Side chain by side chain: a minibinder for a Pedobacter DUF695 protein

The target is a DUF695 domain-containing protein from Pedobacter: MIELDYFPDGADGVVYQVLQFRAGEPWRIFYAGELIWCMEKLDGLWYVKGKLSIPQELIEGIGGLIDQQHFNRFPMEIKIHWEAYLQEVIAQGDRQYLLVCKTGIDFERFERLFRAYIMNLVRDPWEICFRVYDAEMSEDFEVVVKGSELVY

The starting design is a 63-residue minibinder: SKEELKIDAQLVVYQIKAIALMDEYRRLRKNSKGGKDAEKIEETRKQVLETFKVLAELDAKLQ

The predicted pose of the binder on its target:
Amino acid sequence: MIELDYFPDGADGVVYQVLQFRAGEPWRIFYAGELIWCMEKLDGLWYVKGKLSIPQELIEGIGGLIDQQHFNRFPMEIKIHWEAYLQEVIAQGDRQYLLVCKTGIDFERFERLFRAYIMNLVRDPWEICFRVYDAEMSEDFEVVVKGSELVY
Amino acid sequence: SKEELKIDAQLVVYQIKAIALMDEYRRLRKNSKGGKDAEKIEETRKQVLETFKVLAELDAKLQ
Repeated sequence: MIELDYFPDGADGVVYQVLQFRAGEPWRIFYAGELIWCMEKLDGLWYVKGKLSIPQELIEGIGGLIDQQHFNRFPMEIKIHWEAYLQEVIAQGDRQYLLVCKTGIDFERFERLFRAYIMNLVRDPWEICFRVYDAEMSEDFEVVVKGSELVY
Repeated sequence: SKEELKIDAQLVVYQIKAIALMDEYRRLRKNSKGGKDAEKIEETRKQVLETFKVLAELDAKLQ
């Protein structure tokens, strides 16, 4: 889950929590522990899901916060690159990612491919752990990358 | 809509539960010696799968 805090300009003591649990789902906006709206980026523009009237300044401010850092987009980049194999990509901050495979894939072959190529997608300089599970949760493997190098 | 927001709030609860169960499942498998915790490991695996099933049902309601 990616979790961000947004502090609107000129609104002392107001904070919105901005959450995405898994790659490709809409971002959820919480205030005081309550889900207020969801938003998503389509064709470079941020939209509120449904017919809610949300101030454009909040939409743009939160959208800008999300767009600032590569690691906010990284779960979706992983899922797109491995779309044939991955059912879910779940960030746990910027240092850990949980990956769940689709049913019917060759998990041993996927482990070899993943270990061979995942470092090419990593752009951040810190150590990142990937925990990968098959669809039945019967097998898993772990990969650690630092910068562009496989650690183990 | 209010109904969609309620479904989305339920999704968040089950998503958090899924992560907690996946962490527990991995911890149990790593710490298990000689199959001592085999029933607990299998029960936790089934709970993970059931939680993902509930998430899929909730996702379908938002289609």

The binder lays two helices across the target's strands and adjoining loops. There the target offers hydrophobic side chains, including Phe21, Phe30, Ile90, Leu98 and Met137, among charged ones such as Arg22, Arg28, Arg131 and Glu142. All structures here, and all judgments of whether binding rises, falls or holds, are computed rather than measured. Each variant is built on and compared with the best design so far, called the parent sequence.

The first substitution, D59Q, replaces an aspartate on the binder's second helix that forms a salt bridge with target Arg22. Carrying it, the binder is predicted to attach far less firmly, and no reliable pose emerges. Glutamine can hydrogen-bond but has no charge, so the missing ion pair is the likely cause.

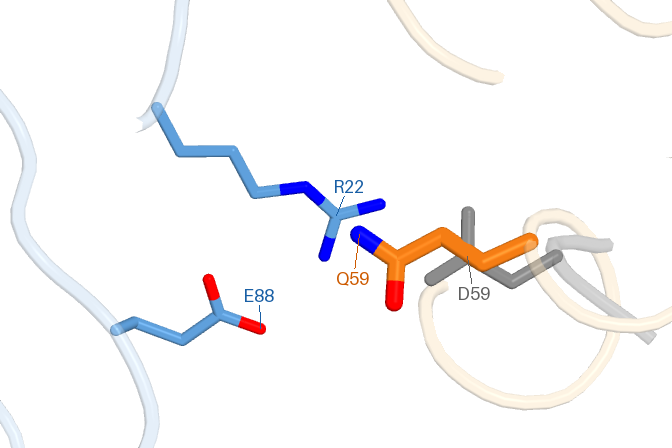
D59Q is overlaid on the parent's pose, with the old side chain gray, the new one orange, and target Arg22 and Glu88 blue. Only one of the repeated predictions is pictured each time, with dashes for its possible hydrogen bonds; some don't hold up in repeat predictions, and the text doesn't count them.

D8F and I19V come together on the first helix, where Asp8 pairs with target Arg28 and touches Cys38, and Ile19 rests against target Phe21 and Ile90. Judged against the parent sequence, they confer greatly diminished predicted binding. The binder cannot be placed with confidence. Lost charge, added bulk or a shorter hydrophobic side chain could each be responsible.

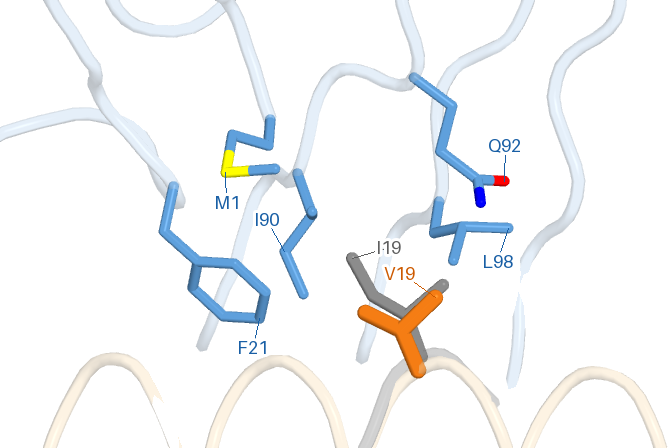
I19V is overlaid on the parent's pose near target Phe21, Ile90, Gln92 and Leu98.

L49M alters a second-helix leucine lying against the target's loop residues Glu136 and Met137. This variant shows a large loss of computed affinity. With no dependable pose, contacts cannot explain why, though flexible methionine may fit the loop less snugly than branched leucine.

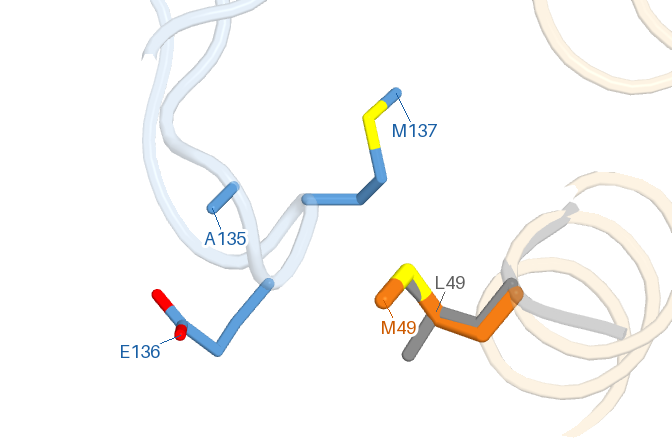
L49M is overlaid on the parent's pose beside target Ala135, Glu136 and Met137.

F52R replaces a second-helix phenylalanine that only grazes target Val100. Predicted affinity afterward stands far above that of the parent sequence, and F52R is carried forward. The arginine forms a salt bridge with target Glu88 while lying against Val100 and Met137, and binder Val12 and Ile16 gain contact with target Phe21. Arginine probably suits this mixed patch because its hydrocarbon stem can pack while its charged tip reaches the acid.

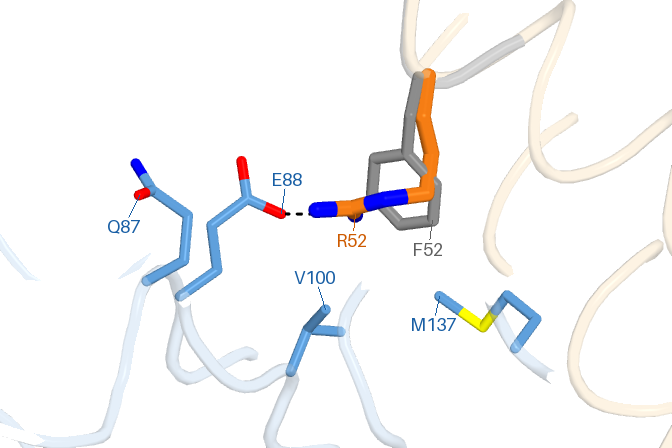
F52R is shown with target Gln87, Glu88, Val100 and Met137.

R52L exchanges that arginine, with its bridge to target Glu88, for leucine. The binder is now expected to hold the target less firmly. Leucine keeps only the contact with target Val100, the pose shifts, and binder Leu5 leaves target Leu35, Ile36 and Trp37. Hydrophobic contact alone seems to do only part of the job.

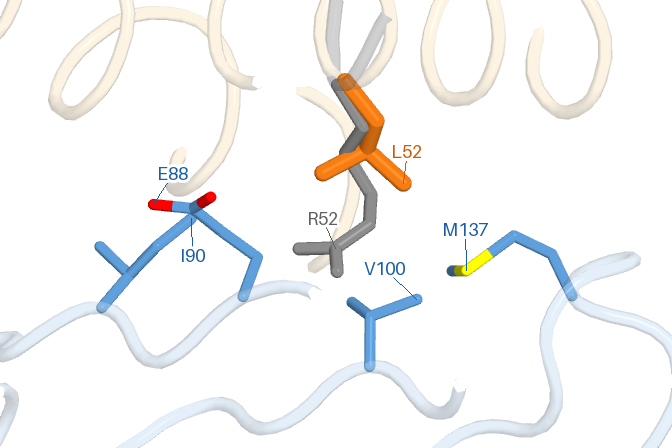
R52L is shown with the parent laid onto the new pose, near target Glu88, Ile90, Val100 and Met137.

R52K puts lysine in the arginine's place by target Glu88, Val100 and Met137. The substitution confers much weaker modelled binding, and no convincing pose is found. Positive charge is apparently not enough either. Arginine's longer reach and flat guanidinium group may matter, though the contacts do not explain why lysine fares so poorly.

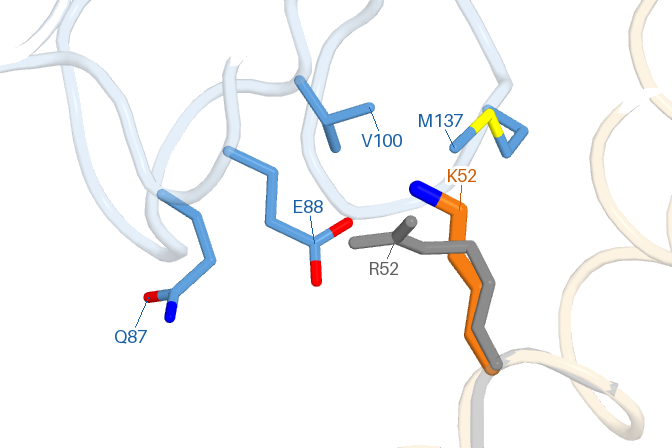
R52K is overlaid on the parent's pose with target Gln87, Glu88, Val100 and Met137.

D23S and R52S shorten both the arginine that pairs with target Glu88 and a first-helix aspartate that, in this parent, just brushes target Gln92 and Arg131. The variant shows a steep loss of predicted affinity and has no trustworthy pose. Losing binder Arg52 could account for much of that, but the two effects cannot be separated.

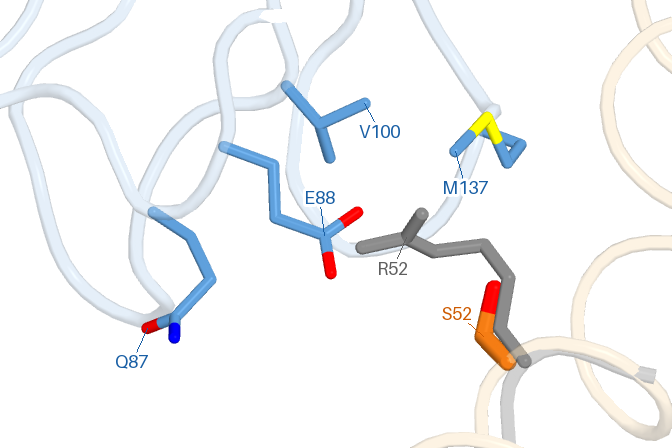
R52S is overlaid on the parent's pose with target Gln87, Glu88, Val100 and Met137.

D23N alone neutralizes the same aspartate, at the fringe of target Gln92 and Arg131. Computed affinity falls far below that of the parent sequence. The asparagine hydrogen-bonds to target Gln92, Gln96 and Arg131, yet binder Leu5 loses target Ile36 and Trp37, and binder Asp8 loses target Cys38. Perhaps the negative charge is needed to ease repulsion between binder Arg26 and target Arg131, which sit close together.

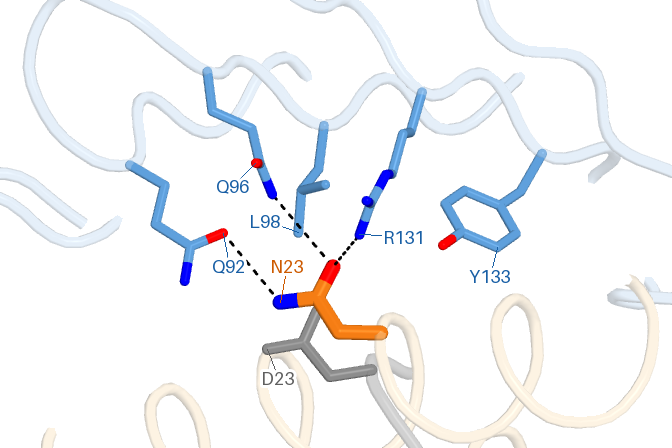
D23N is shown with target Gln92, Gln96, Leu98, Arg131 and Tyr133.

D8Q and R26H change widely separated parts of the first helix. Binder Asp8 pairs with target Arg28 and Lys49, while binder Arg26 bridges to target Asp140 and Glu142 but crowds Arg131. Carrying both substitutions, the binder is predicted to attach more firmly, and they join F52R in the parent sequence. The glutamine hydrogen-bonds to target Arg28 and still touches Cys38. The histidine rests on target Arg131 and hydrogen-bonds to Glu142. Relief of charge repulsion is plausible, but neither substitution can take the credit alone.

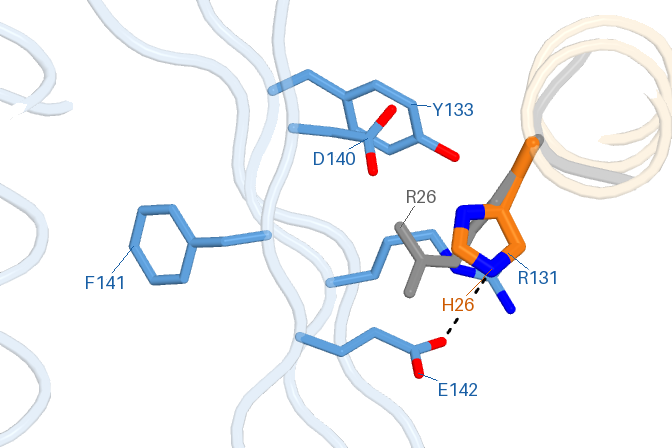
R26H is shown with target Arg131, Tyr133, Asp140 and Glu142.

L11R and Q15D add charges to the first helix. Binder Leu11 scarcely reaches target Arg22 and Arg28, while binder Gln15 lies on target Phe21 and hydrogen-bonds to Glu25 and Arg28. Together they confer sharply diminished predicted binding. The new arginine pairs with target Glu25 but sits near Arg22 and Arg28, and the aspartate does the reverse. Binder Asp59 also loses its bridge to target Arg22. On this mixed-charge patch, each attraction seems to bring a repulsion with it.

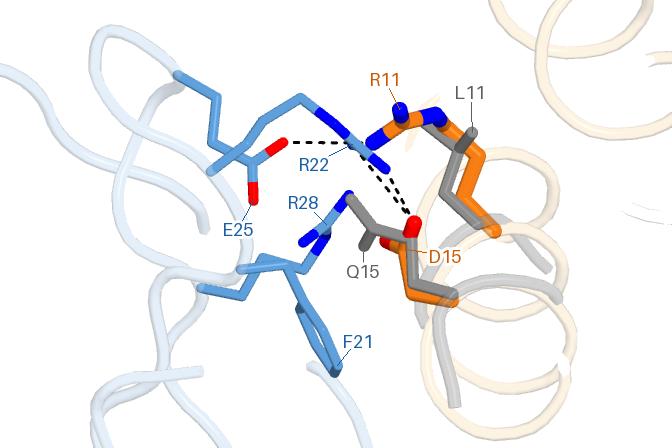
Q15D and L11R are shown with target Phe21, Arg22, Glu25 and Arg28.

D23N returns on the current parent sequence, where the aspartate forms a salt bridge with target Arg131. This time the binder shows essentially no change in computed affinity, and the parent stays. A hydrogen bond replaces the bridge. With binder Arg26 gone, there may be less repulsion for the acid to offset, which would explain how one substitution can fare so differently in two backgrounds.

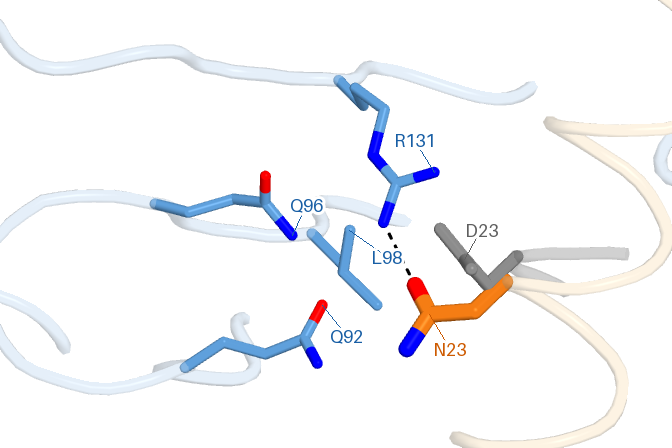
D23N is shown with target Gln92, Gln96, Leu98 and Arg131.

R52F restores the original phenylalanine in place of the arginine paired with target Glu88. Modelled affinity stands below that of the parent sequence. The ring touches target Val100 and Met137, but the salt bridge is gone, and binder Val12 and Ile16 let go of target Phe21. This mirrors F52R and suggests that the arginine helps seat the other helix too.

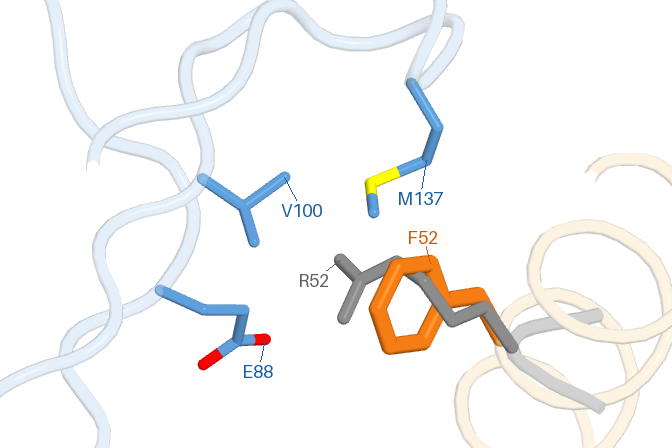
R52F is shown with target Glu88, Val100 and Met137.

Q8Y replaces the glutamine that hydrogen-bonds to target Arg28 and touches Cys38. With it, the binder is expected to attach far more loosely. The tyrosine meets target Phe21, Arg28, Phe30 and Leu35, but binder Leu5 loses target Ile36 and Trp37, and binder Val12 loses target Arg28. The bulky ring probably makes its contacts at its neighbors' expense.

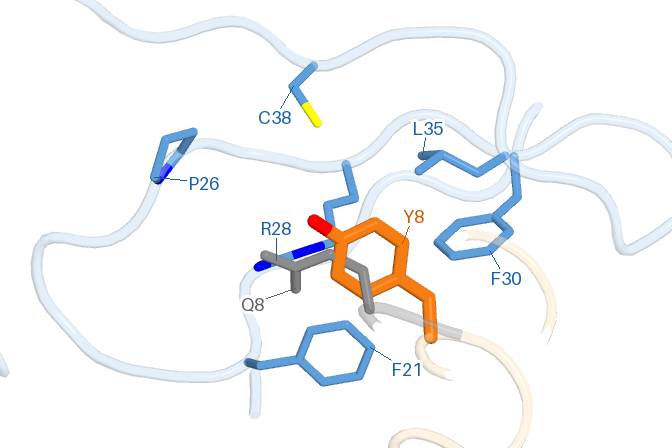
Q8Y is shown with target Phe21, Arg28, Phe30, Leu35 and Cys38.

L11M and I19V alter a leucine that skims target Arg22 and Arg28 and an isoleucine nestled among target Phe21, Ile90, Gln92 and Leu98. They confer no real change in predicted binding and are not kept. Methionine stays peripheral and valine keeps isoleucine's partners, though binder Val12 and Ile16 lose target Phe21. Valine's apparent tolerance here points to D8F in the earlier pairing, although the background differs.

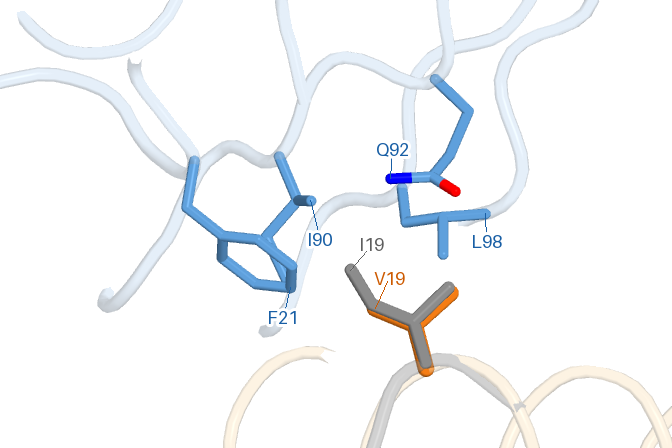
I19V is shown with target Phe21, Ile90, Gln92 and Leu98.

Q15Y swaps out the glutamine that lies on target Phe21 and hydrogen-bonds to Glu25 and Arg28. The variant shows about the same computed affinity as the parent sequence, which is retained. Tyrosine contacts target Phe21 and Ile90 and hydrogen-bonds to Arg22 and Glu88, apparently an even trade of polar partners.

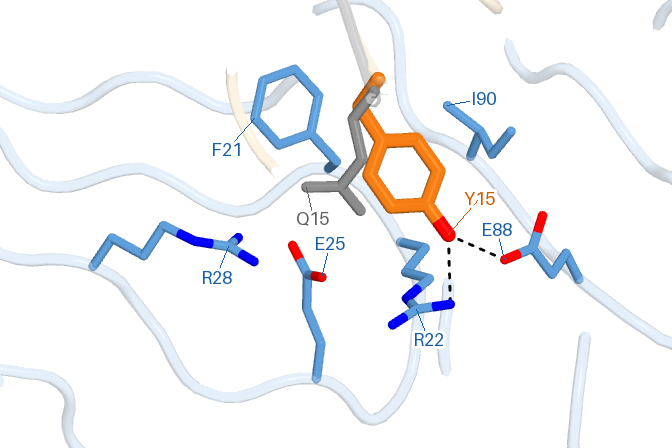
Q15Y is shown with target Phe21, Arg22, Glu25, Arg28, Glu88 and Ile90.

I16R replaces a first-helix isoleucine that leans on target Phe21. Predicted affinity stands level with that of the parent sequence, so the substitution is left behind. The arginine touches target Met1 and forms a salt bridge with Glu3. Losses elsewhere, including binder Ile19's contact with target Ile90, may cancel that gain.

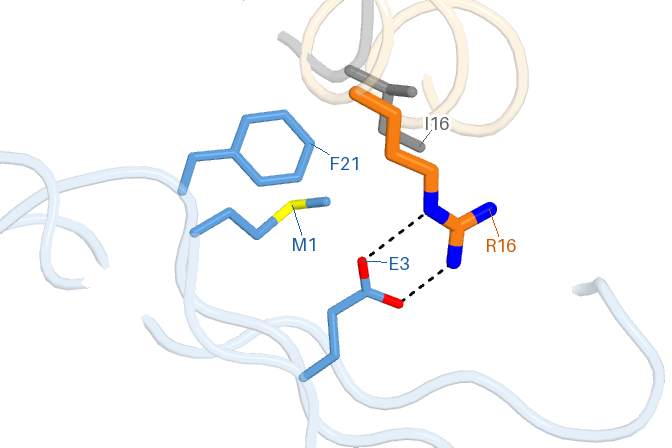
I16R is shown with target Met1, Glu3 and Phe21.

S1N and M22V change the binder's first residue, which hardly meets target Gly50, and a first-helix methionine that rests on target Leu98 and Tyr133. Carrying both, the binder is predicted to attach much less firmly, and its pose is uncertain. Short, beta-branched valine has less reach and suits helices less well, making M22V the likelier cause, though it is not tested alone.

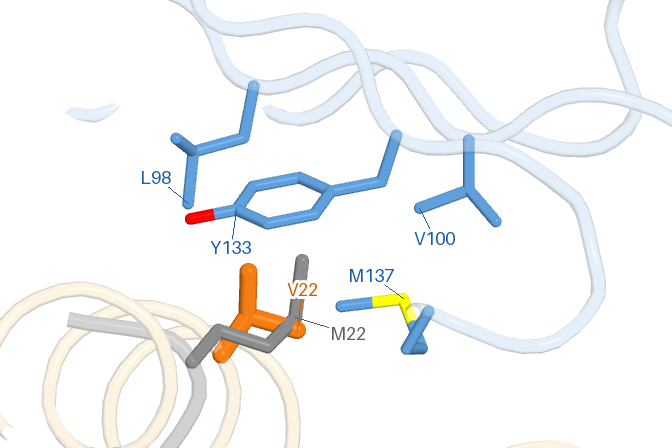
M22V is overlaid on the parent's pose with target Leu98, Val100, Tyr133 and Met137.

D59S revisits the aspartate that pairs with target Arg22, and which in this parent also lies near the like-charged target Glu88. The substitution confers far weaker modelled binding. Serine only just reaches the target arginine. As with D59Q, the salt bridge appears important, enough to outweigh any repulsion from the nearby acid.

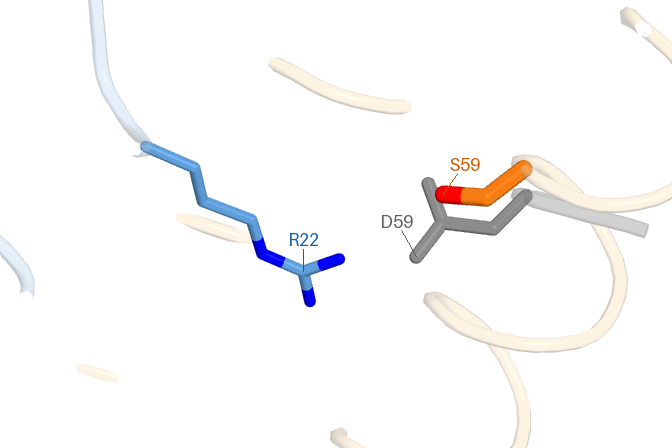
D59S is shown with target Arg22.

Y25L replaces a first-helix tyrosine that presses on target Met137 and hydrogen-bonds to its backbone. In comparison to the parent sequence, the variant shows a gain in predicted affinity, and Y25L is kept. Leucine itself makes little contact, and binder Met22 loses target Leu98. However, binder Arg29 now hydrogen-bonds to the backbone of target Met137 and touches Ser138, and binder His26 meets target Asp140. The smaller side chain may let its neighbors settle against this loop.

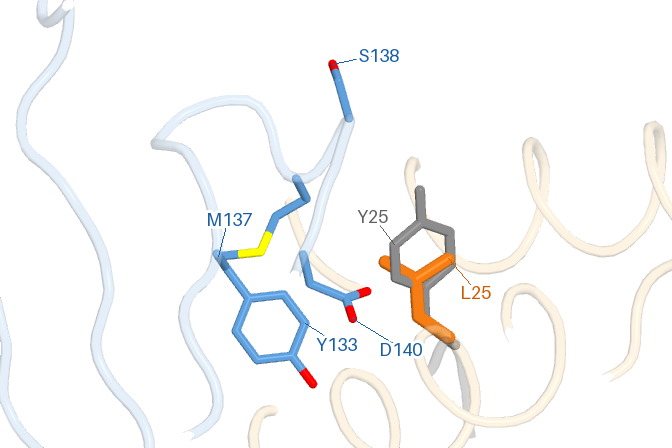
Y25L is shown with target Tyr133, Met137, Ser138 and Asp140.

The best design overall carries D8Q, Y25L, R26H and F52R, and is predicted to bind far better than the start: SKEELKIQAQLVVYQIKAIALMDELHRLRKNSKGGKDAEKIEETRKQVLETRKVLAELDAKLQ

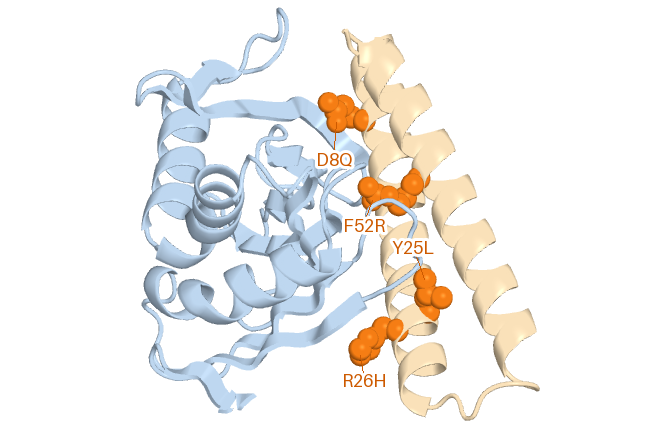
The final complex is shown with the target pale blue, the binder pale orange, and the side chains of D8Q, Y25L, R26H and F52R as orange spheres.

Against this target, the predictions favor two charged anchors on the binder's second helix. Position 52 prefers arginine, which pairs with target Glu88 while covering Val100 and Met137, over lysine, leucine or phenylalanine. Position 59 prefers aspartate, facing target Arg22, over neutral glutamine or serine.

The favored design also keeps a hydrophobic stripe along the first helix, with binder Leu5 on target Leu35 to Trp37, binder Val12, Ile16 and Ile19 around target Phe21, and binder Met22 on target Tyr133. Binder Val48 and Leu49 cover target Met137. Around the target's arginines, the predictions lean toward neutral polar side chains at binder positions 8, 15 and 26, though that evidence comes largely from paired substitutions. At binder position 25 they prefer leucine to tyrosine, and they allow some latitude at 15, 16, 19 and, once Gln8 and His26 are present, 23.

They disfavor an aromatic ring at binder position 8, the added charges of L11R with Q15D, methionine at 49 and, probably, a short side chain at 22. They also discourage judging a side chain by its own contacts, since several variants gain partners locally while giving up others elsewhere along the interface.